# Mutations in a minibinder against a bacterial helix-turn-helix domain-containing protein

Target, a bacterial helix-turn-helix domain-containing protein: MEKLITRKEAAKILGISIATLDAARNNGLIAYVQYVQNGCVYFTAAGLQEYIAKCTHRAKPADKSATYRKPRSART

Starting binder: GPKPLPKEVREKLEKIFDEVAKKVLAAAAKKGGPSSAAIKQEIKDDFAEVAMKELGQEYMEHASILAVERVKQL

This is the structural model for those sequences.
């Protein structure tokens, strides 16, 4: 098992509230470890990194050559 | 389940739990007491923090099992 990270520490690392972390876990958005029913949950660095990657929006390269633009007046 | 703990490690986990539970319960009593479920969750979380720091993570499965059992006895 990789390094285990407690619930409080995971929230600090991610910069979110414990409530937000619990919601992410409950919605299946973040991997966790729970050894026993009703026991504490733990996280791993890999699980946190994967969650951050899911929440990260890629910046476009500086050499933009072409872009698709939606019409301002219509949705198709 | 996990293998049995060495006696000295089990005793350390029990001592950590007792100390954490005492502190949390005393604090809750001064505030007029949050719900039993909230107190138990706080004890489990604080116990996990201390146990990981003092004993390392190799015992966290045992610690989790112990904490679930011990909070039922509070």
């Amino acid at each position: 098992m990789e390094k285990l990270i407690t619930r409080k520490e995971a929230a600090k690392i991610l910069g979110i509230s414990i409530a937000t972390l619990d919601a992410a876990r409950n919605n299946g958005l973040i991997a966790y470890v729970q050894y026993v029913q009703n026991g504490c949950v733990y996280f791993t660095a890999a699980g946190l990194q994967e969650y951050i990657a899911k929440c990260t929006h890629r910046a476009k390269p500086a050499d933009k050559s072409a872009t698709y633009r939606k019409p301002r007046s219509a949705r198709t | 389940g996990p293998k049995p703990l060495p006696k000295e490690v089990r005793e350390k986990l029990e001592k950590i739990f007792d100390e954490v539970a005492k502190k949390v319960l005393a604090a809750a009593a001064k505030k007029g007491g949050p719900s039993s479920a909230a107190i138990k969750q706080e004890i489990k979380d604080d116990f996990a923090e201390v146990a990981m720091k003092e004993l390392g993570q190799e015992y966290m499965e045992h610690a989790s099992i112990l904490a679930v059992e011990r909070v039922k006895q509070l």

All structures and binding outcomes here are predicted by computer, not measured.

## 1. Position 57

With valine in place of the binder's Gln57, the design scores far below its parent, the starting binder. Gln57, on helix 3, hydrogen-bonds to the backbone of target Glu2 and Leu4 and rests against Lys3 and Leu4. Valine's short, nonpolar side chain cannot form these bonds, which may be why the model finds no reliable binding arrangement.

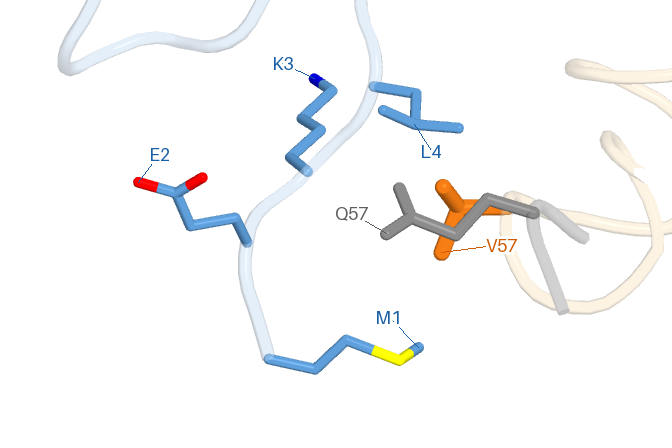
Valine in place of Gln57 near target Met1 to Leu4, with the old side chain gray, the new one orange and target residues blue. The close-ups each come from a single predicted structure, whose polar contacts are dashed; the discussion ignores those that don't recur across predictions.

## 2. Position 68

Aspartate in place of Val68 leaves the prediction about level, and the parent is retained. On helix 3, valine only grazes the target loop from Val36 to Gly39, whereas aspartate lies against Val36. Changes elsewhere may cancel out: binder Lys44, for example, gains contact with target Cys40 but loses its hydrogen bond to the Asn38 backbone.

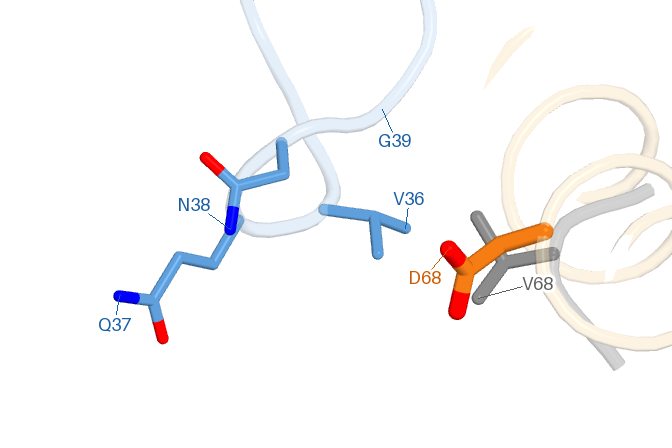
Aspartate in place of Val68, beside target Val36 to Gly39.

## 3. Positions 57 and 65

Leucine in place of Gln57, with tyrosine in place of Ile65, comes out behind in the prediction. Leucine touches target Met1 and Leu4 but lacks glutamine's bonds to the backbone, while tyrosine, further along helix 3, keeps the contact with target Val36. The missing bonds are a plausible cause, although the mutations are not tested separately.

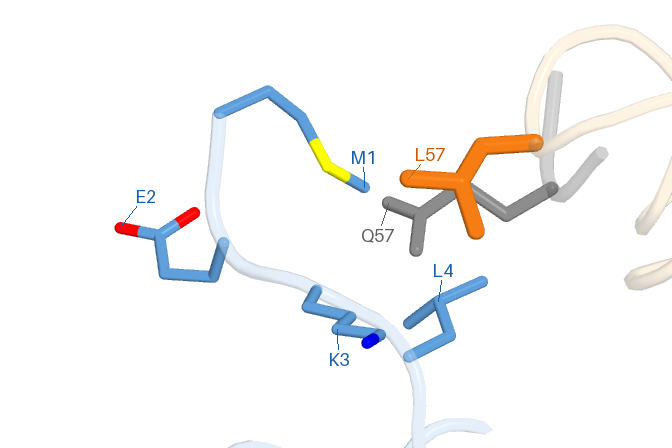
Leucine in place of Gln57, with target Met1 to Leu4.

## 4. Positions 49 and 57

The calculation strongly disfavors leucine in place of Glu49 combined with tyrosine in place of Gln57. On helix 2, Leu49 meets target Thr6 and Glu9 without glutamate's hydrogen bond to Thr6. Tyr57 stays against target Lys3 and Leu4 but makes no bond to the backbone, and binder Met52 loses its packing. Any of these losses could contribute.

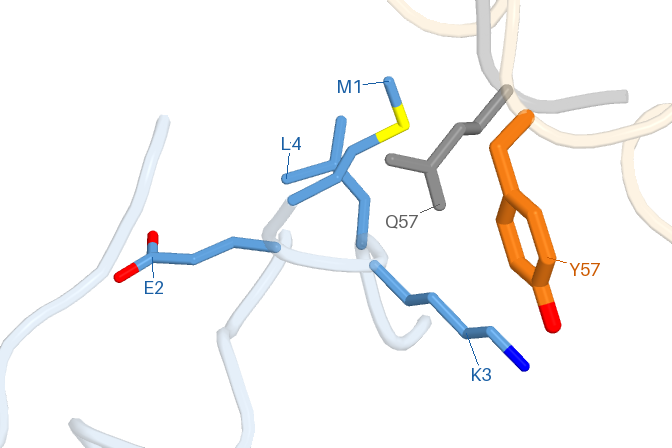
Tyrosine in place of Gln57, near target Met1 to Leu4.

## 5. Positions 57 and 65

Methionine in place of both Gln57 and Ile65 makes the design much less likely to bind, by the model. Met57 preserves the packing against target Lys3 and Leu4 without the hydrogen bonds, and Met65 only brushes target Val36. Matching glutamine's approximate size seems insufficient, though the looser contact at position 65 may share the blame.

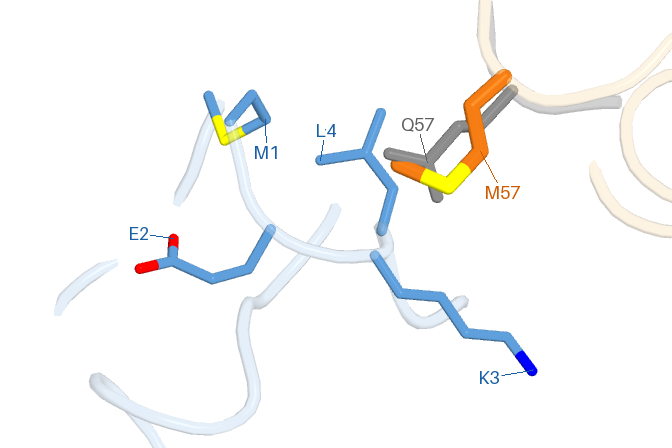
Methionine in place of Gln57, alongside target Met1 to Leu4.

## 6. Positions 57 and 61

A design with phenylalanine in place of Gln57 and alanine in place of Glu61 scores far below the parent. Of glutamine's contacts, phenylalanine retains only the one with target Lys3. Alanine, a turn further along helix 3, still touches target Tyr35, so the contacts suggest position 57 as the likelier source of the drop.

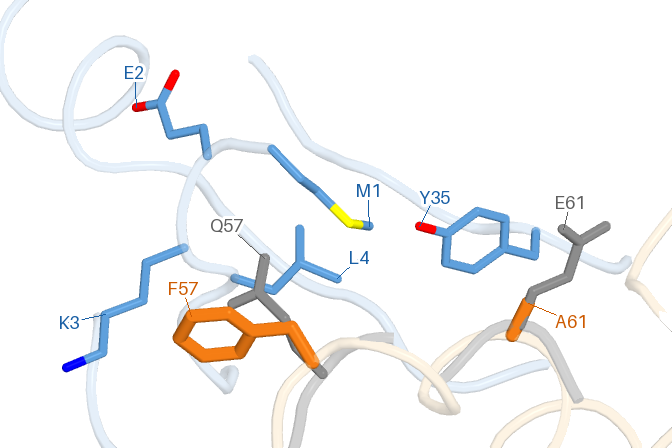
Phenylalanine in place of Gln57 and alanine in place of Glu61, with target Met1 to Leu4 and Tyr35.

## 7. Positions 49 and 60

Arginine in place of both Glu49 and Met60 falls far behind in the prediction. Arg49 loses the hydrogen bond to target Thr6. On helix 3, Met60 lies against target Leu4 and Tyr42; arginine leaves Tyr42, reaches Met1 and hydrogen-bonds to Tyr35. Binder Gln57 also loses its bond to target Glu2. The new contacts apparently cannot offset these losses.

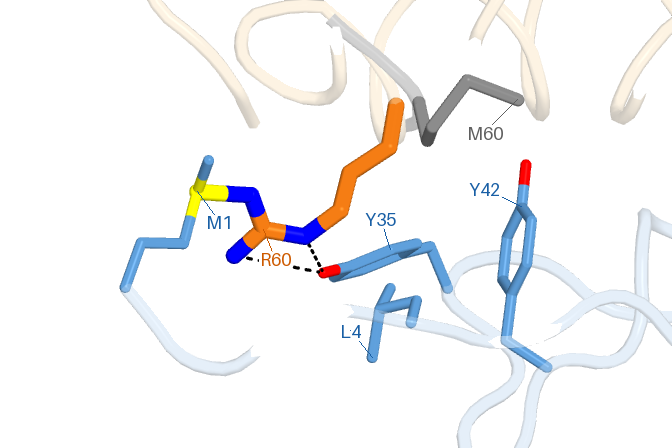
Arginine in place of Met60, among target Met1, Leu4, Tyr35 and Tyr42.

## 8. Position 36

Lysine in place of Ser36 scores about the same as the parent and is not kept. Neither side chain makes a lasting contact with the target from this part of helix 2, which probably explains why the added length and charge matter so little.

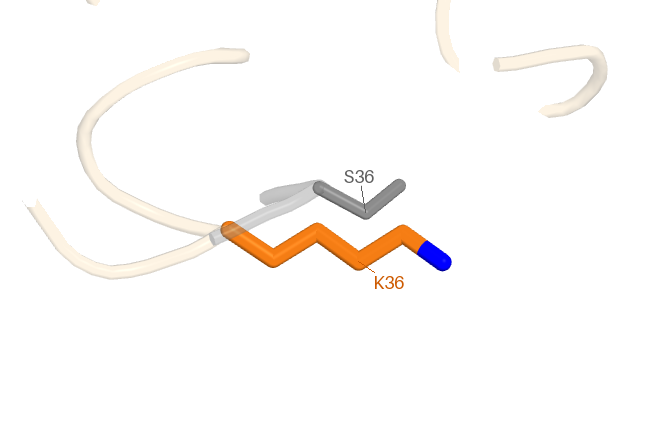
Lysine in place of Ser36, with no target residue near enough to show.

## 9. Position 57

By the model, lysine in place of Gln57 makes binding much less likely. The complex no longer has a dependable predicted arrangement. Lysine is long and polar, but its side chain can only donate hydrogen bonds. Glutamine's neutral amide both donates and accepts, which may suit the backbone of target Glu2 and Leu4 better.

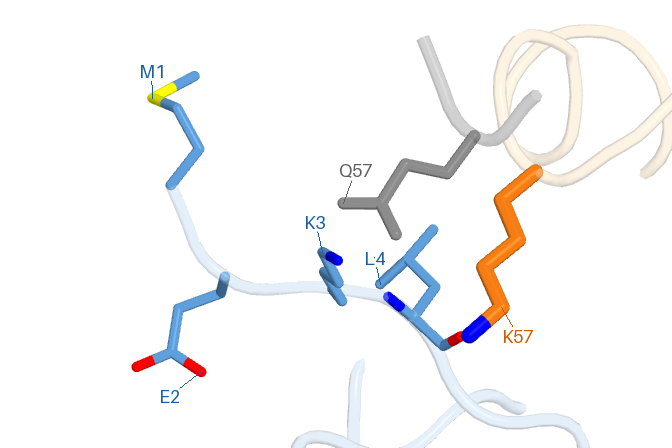
Lysine in place of Gln57, shown with target Met1 to Leu4.

## 10. Position 64

Tyrosine in place of Ser64 is heavily disfavored by the calculation. In the parent, this small helix 3 residue sits against target Tyr35 and hydrogen-bonds to Tyr42. With tyrosine, the model cannot place the binder with confidence, perhaps because a broad, rigid ring does not fit beside the target's own aromatic rings.

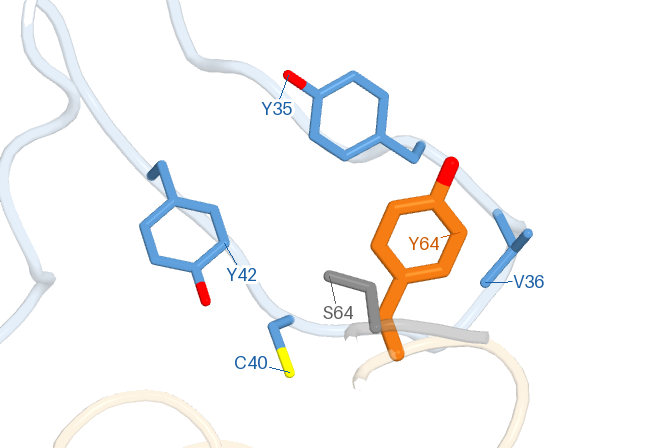
Tyrosine in place of Ser64, with target Tyr35, Val36, Cys40 and Tyr42.

## 11. Positions 61 and 64

With arginine in place of Glu61 and methionine in place of Ser64, the prediction is roughly unchanged, and the starting binder remains the parent. Arg61 stays on target Tyr35, while Met64 trades serine's contacts for target Cys40. Binder Asp46 loses its salt bridge to target Lys8, and binder Glu49 its hydrogen bond to target Thr6. Flexible methionine may fit where tyrosine does not, though arginine could be masking a cost.

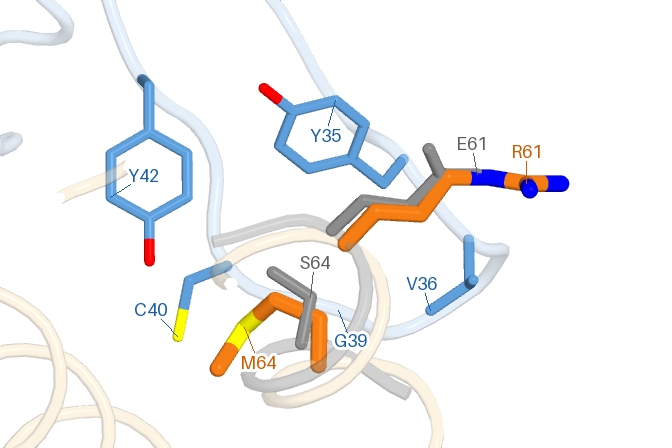
Methionine in place of Ser64 and arginine in place of Glu61, near target Tyr35, Cys40 and Tyr42.

## 12. Positions 61 and 67

Histidine in place of Glu61, together with methionine in place of Ala67, comes out ahead in the prediction, and this design becomes the parent. His61 maintains the contact with target Tyr35. Met67, on helix 3, reaches target Gly39 and Cys40, where alanine has no stable contact. Either the ring or the added packing could be responsible, and the gain comes despite binder Ser64 losing its hydrogen bond to target Tyr42.

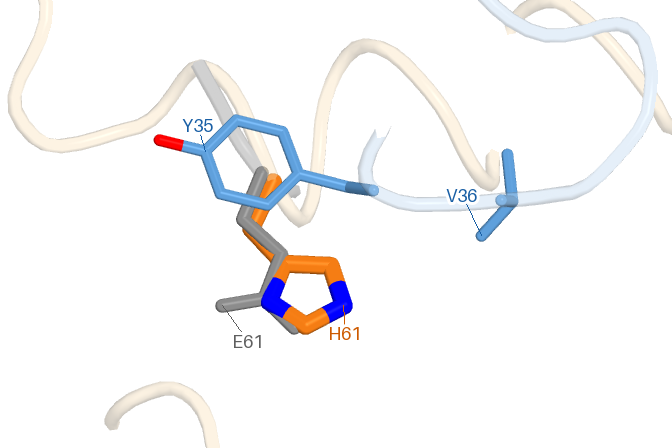
Histidine in place of Glu61, beside target Tyr35 and Val36.

## 13. Position 48

Phenylalanine in place of Ala48 scores far below the new parent. Alanine's methyl group, on helix 2, tucks against target Cys40 and Tyr42, and with phenylalanine no convincing complex emerges. The helix probably approaches the target too closely here to leave room for a ring.

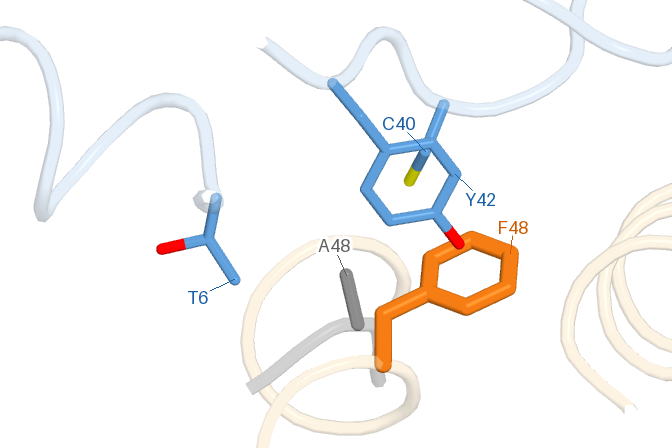
Phenylalanine in place of Ala48, with target Thr6, Cys40 and Tyr42.

## 14. Position 61

The calculation disfavors tryptophan in place of His61. Both rings lie against target Tyr35, and binder Ile65 even regains contact with target Val36. The contacts do not explain the decline, though the larger ring may fit less comfortably.

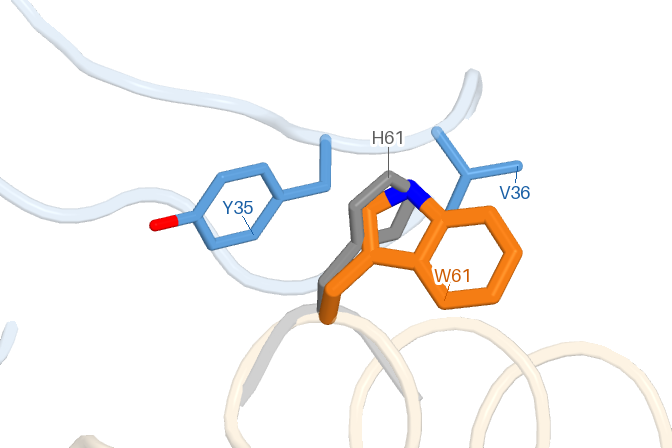
Tryptophan in place of His61, next to target Tyr35 and Val36.

## 15. Positions 48 and 57

Glycine in place of Ala48 and methionine in place of Gln57 put the design far behind in the prediction. Glycine gives up target Cys40, scarcely reaches Tyr42 and may also loosen the binder's helix 2. Methionine spreads along target Met1 to Leu4 but forms no hydrogen bonds there, and binder Glu49 parts from target Thr6. Either mutation could account for the drop.

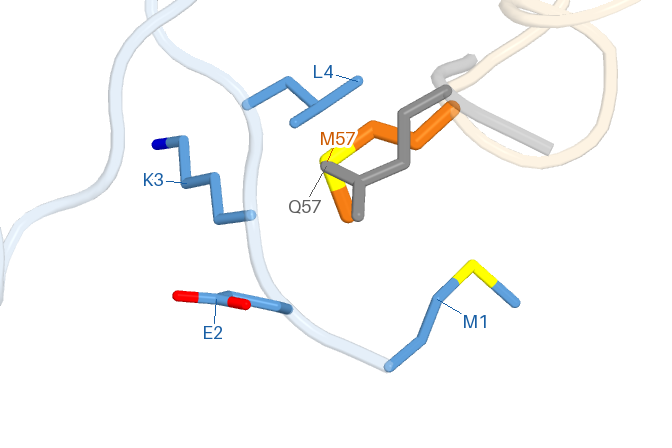
Methionine in place of Gln57, near target Met1 to Leu4.

## 16. Position 44

With histidine in place of Lys44, the design is less likely to bind, by the model. Lysine extends from helix 2 to hydrogen-bond with the backbone of target Asn38. Histidine only skims Asn38 and Cys40, and binder Met67 loses contact with target Gly39. The shorter side chain seems unable to hold this loop as lysine does.

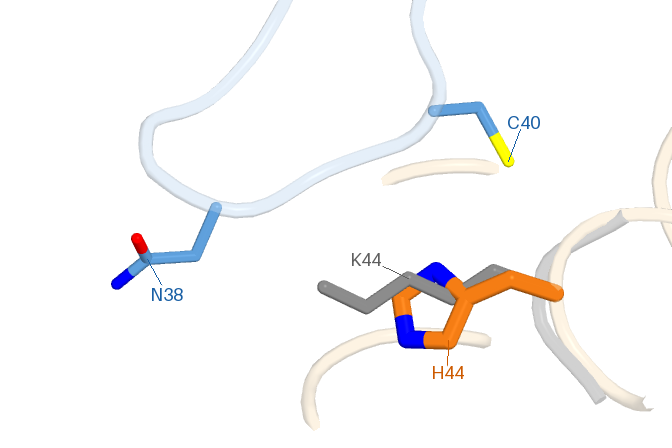
Histidine in place of Lys44, with target Asn38 and Cys40.

## 17. Position 13

Isoleucine in place of Leu13 scores above the parent and is carried forward. This helix 1 position makes no persistent target contact with either side chain, so the interface offers no explanation. An effect on how the binder's own helices pack is possible.

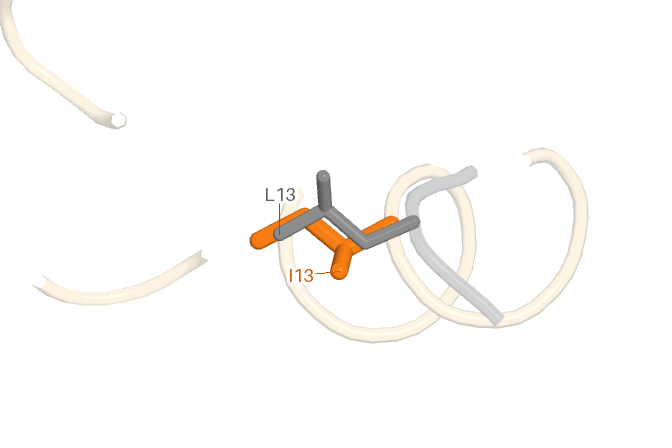
Isoleucine in place of Leu13, with no target residue close enough to appear.

## 18. Position 64

Aspartate in place of Ser64 is favored by the calculation, and the design becomes the parent. Before the mutation, serine makes only glancing contact with target Tyr35, Val36, Cys40 and Tyr42. Aspartate settles against Cys40 and Tyr42 and restores a hydrogen bond to Tyr42. Its compact carboxylate is a good acceptor for a tyrosine hydroxyl, which plausibly explains the gain.

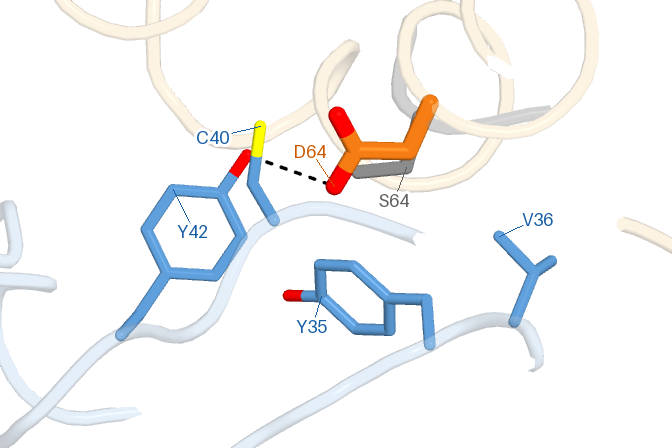
Aspartate in place of Ser64, among target Tyr35, Val36, Cys40 and Tyr42.

## 19. Positions 48 and 49

Histidine in place of Ala48, paired with lysine in place of Glu49, scores far below the parent. His48 adds target Thr6 and Tyr42 to alanine's contact with Cys40. However, Lys49 loses glutamate's hold on Thr6, and the salt bridge from binder Asp46 to target Lys8 disappears. Crowding by the ring, or positive charge near target Arg7 and Lys8, could be the cause.

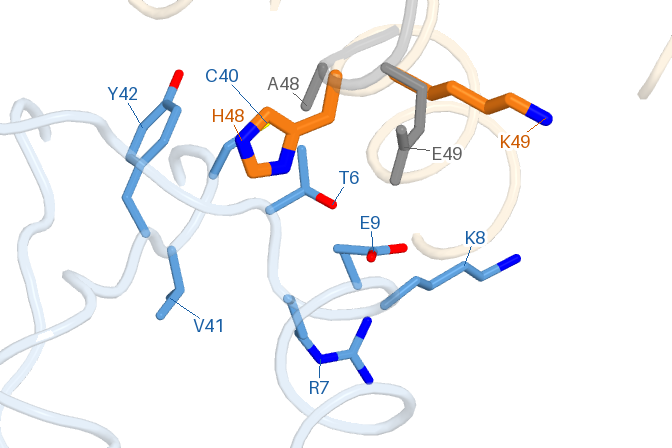
Histidine in place of Ala48 and lysine in place of Glu49, with target Thr6 to Glu9 and Cys40 to Tyr42.

## The final design and what the predictions favor

Design 18 is the best overall, scoring far above the starting binder with a confidently predicted interface. It carries isoleucine in place of Leu13, histidine in place of Glu61, aspartate in place of Ser64 and methionine in place of Ala67.

Final binder: GPKPLPKEVREKIEKIFDEVAKKVLAAAAKKGGPSSAAIKQEIKDDFAEVAMKELGQEYMHHADILMVERVKQL

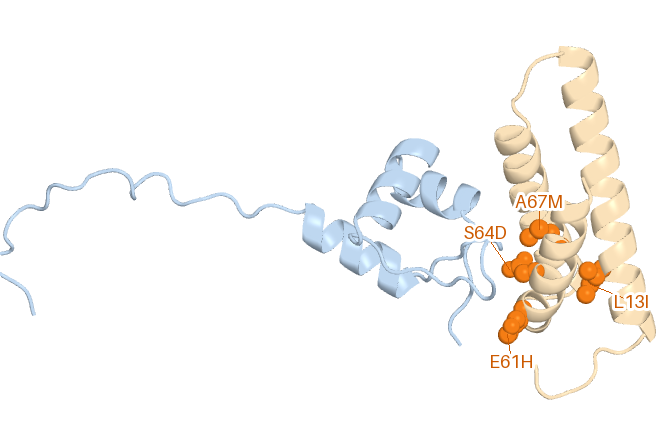
The final complex, with the target pale blue, the binder pale orange and the mutated side chains as orange spheres.

The predictions favor a binder that combines well-placed hydrogen bonds with close packing from helices 2 and 3. The clearest preference is for glutamine at position 57, bonded to the backbone of target Glu2 and Leu4. Every design that replaces it falls behind, even when packing there survives.

On helix 2, the favored pattern is a long donor, Lys44, for the backbone of target Asn38, and a small Ala48 against target Cys40. The acidic Asp45, Asp46 and Glu49 meet target Arg7, Lys8 and Thr6 respectively, although none is tested alone. Binder Met52, with Met60 from helix 3, provides nonpolar cover for target Tyr42.

On helix 3, the model prefers aspartate at position 64 for target Tyr42. It also favors, as a pair, His61 on target Tyr35 and Met67 by target Gly39, while binder Ile65 covers target Val36. Away from the interface, it prefers isoleucine to leucine at position 13.

The predictions argue against large rings at binder positions 48, 61 and 64, and against histidine at 44. Positive charge at 49 or 60 and glycine at 48 also look unfavorable, though that evidence comes only from paired mutations.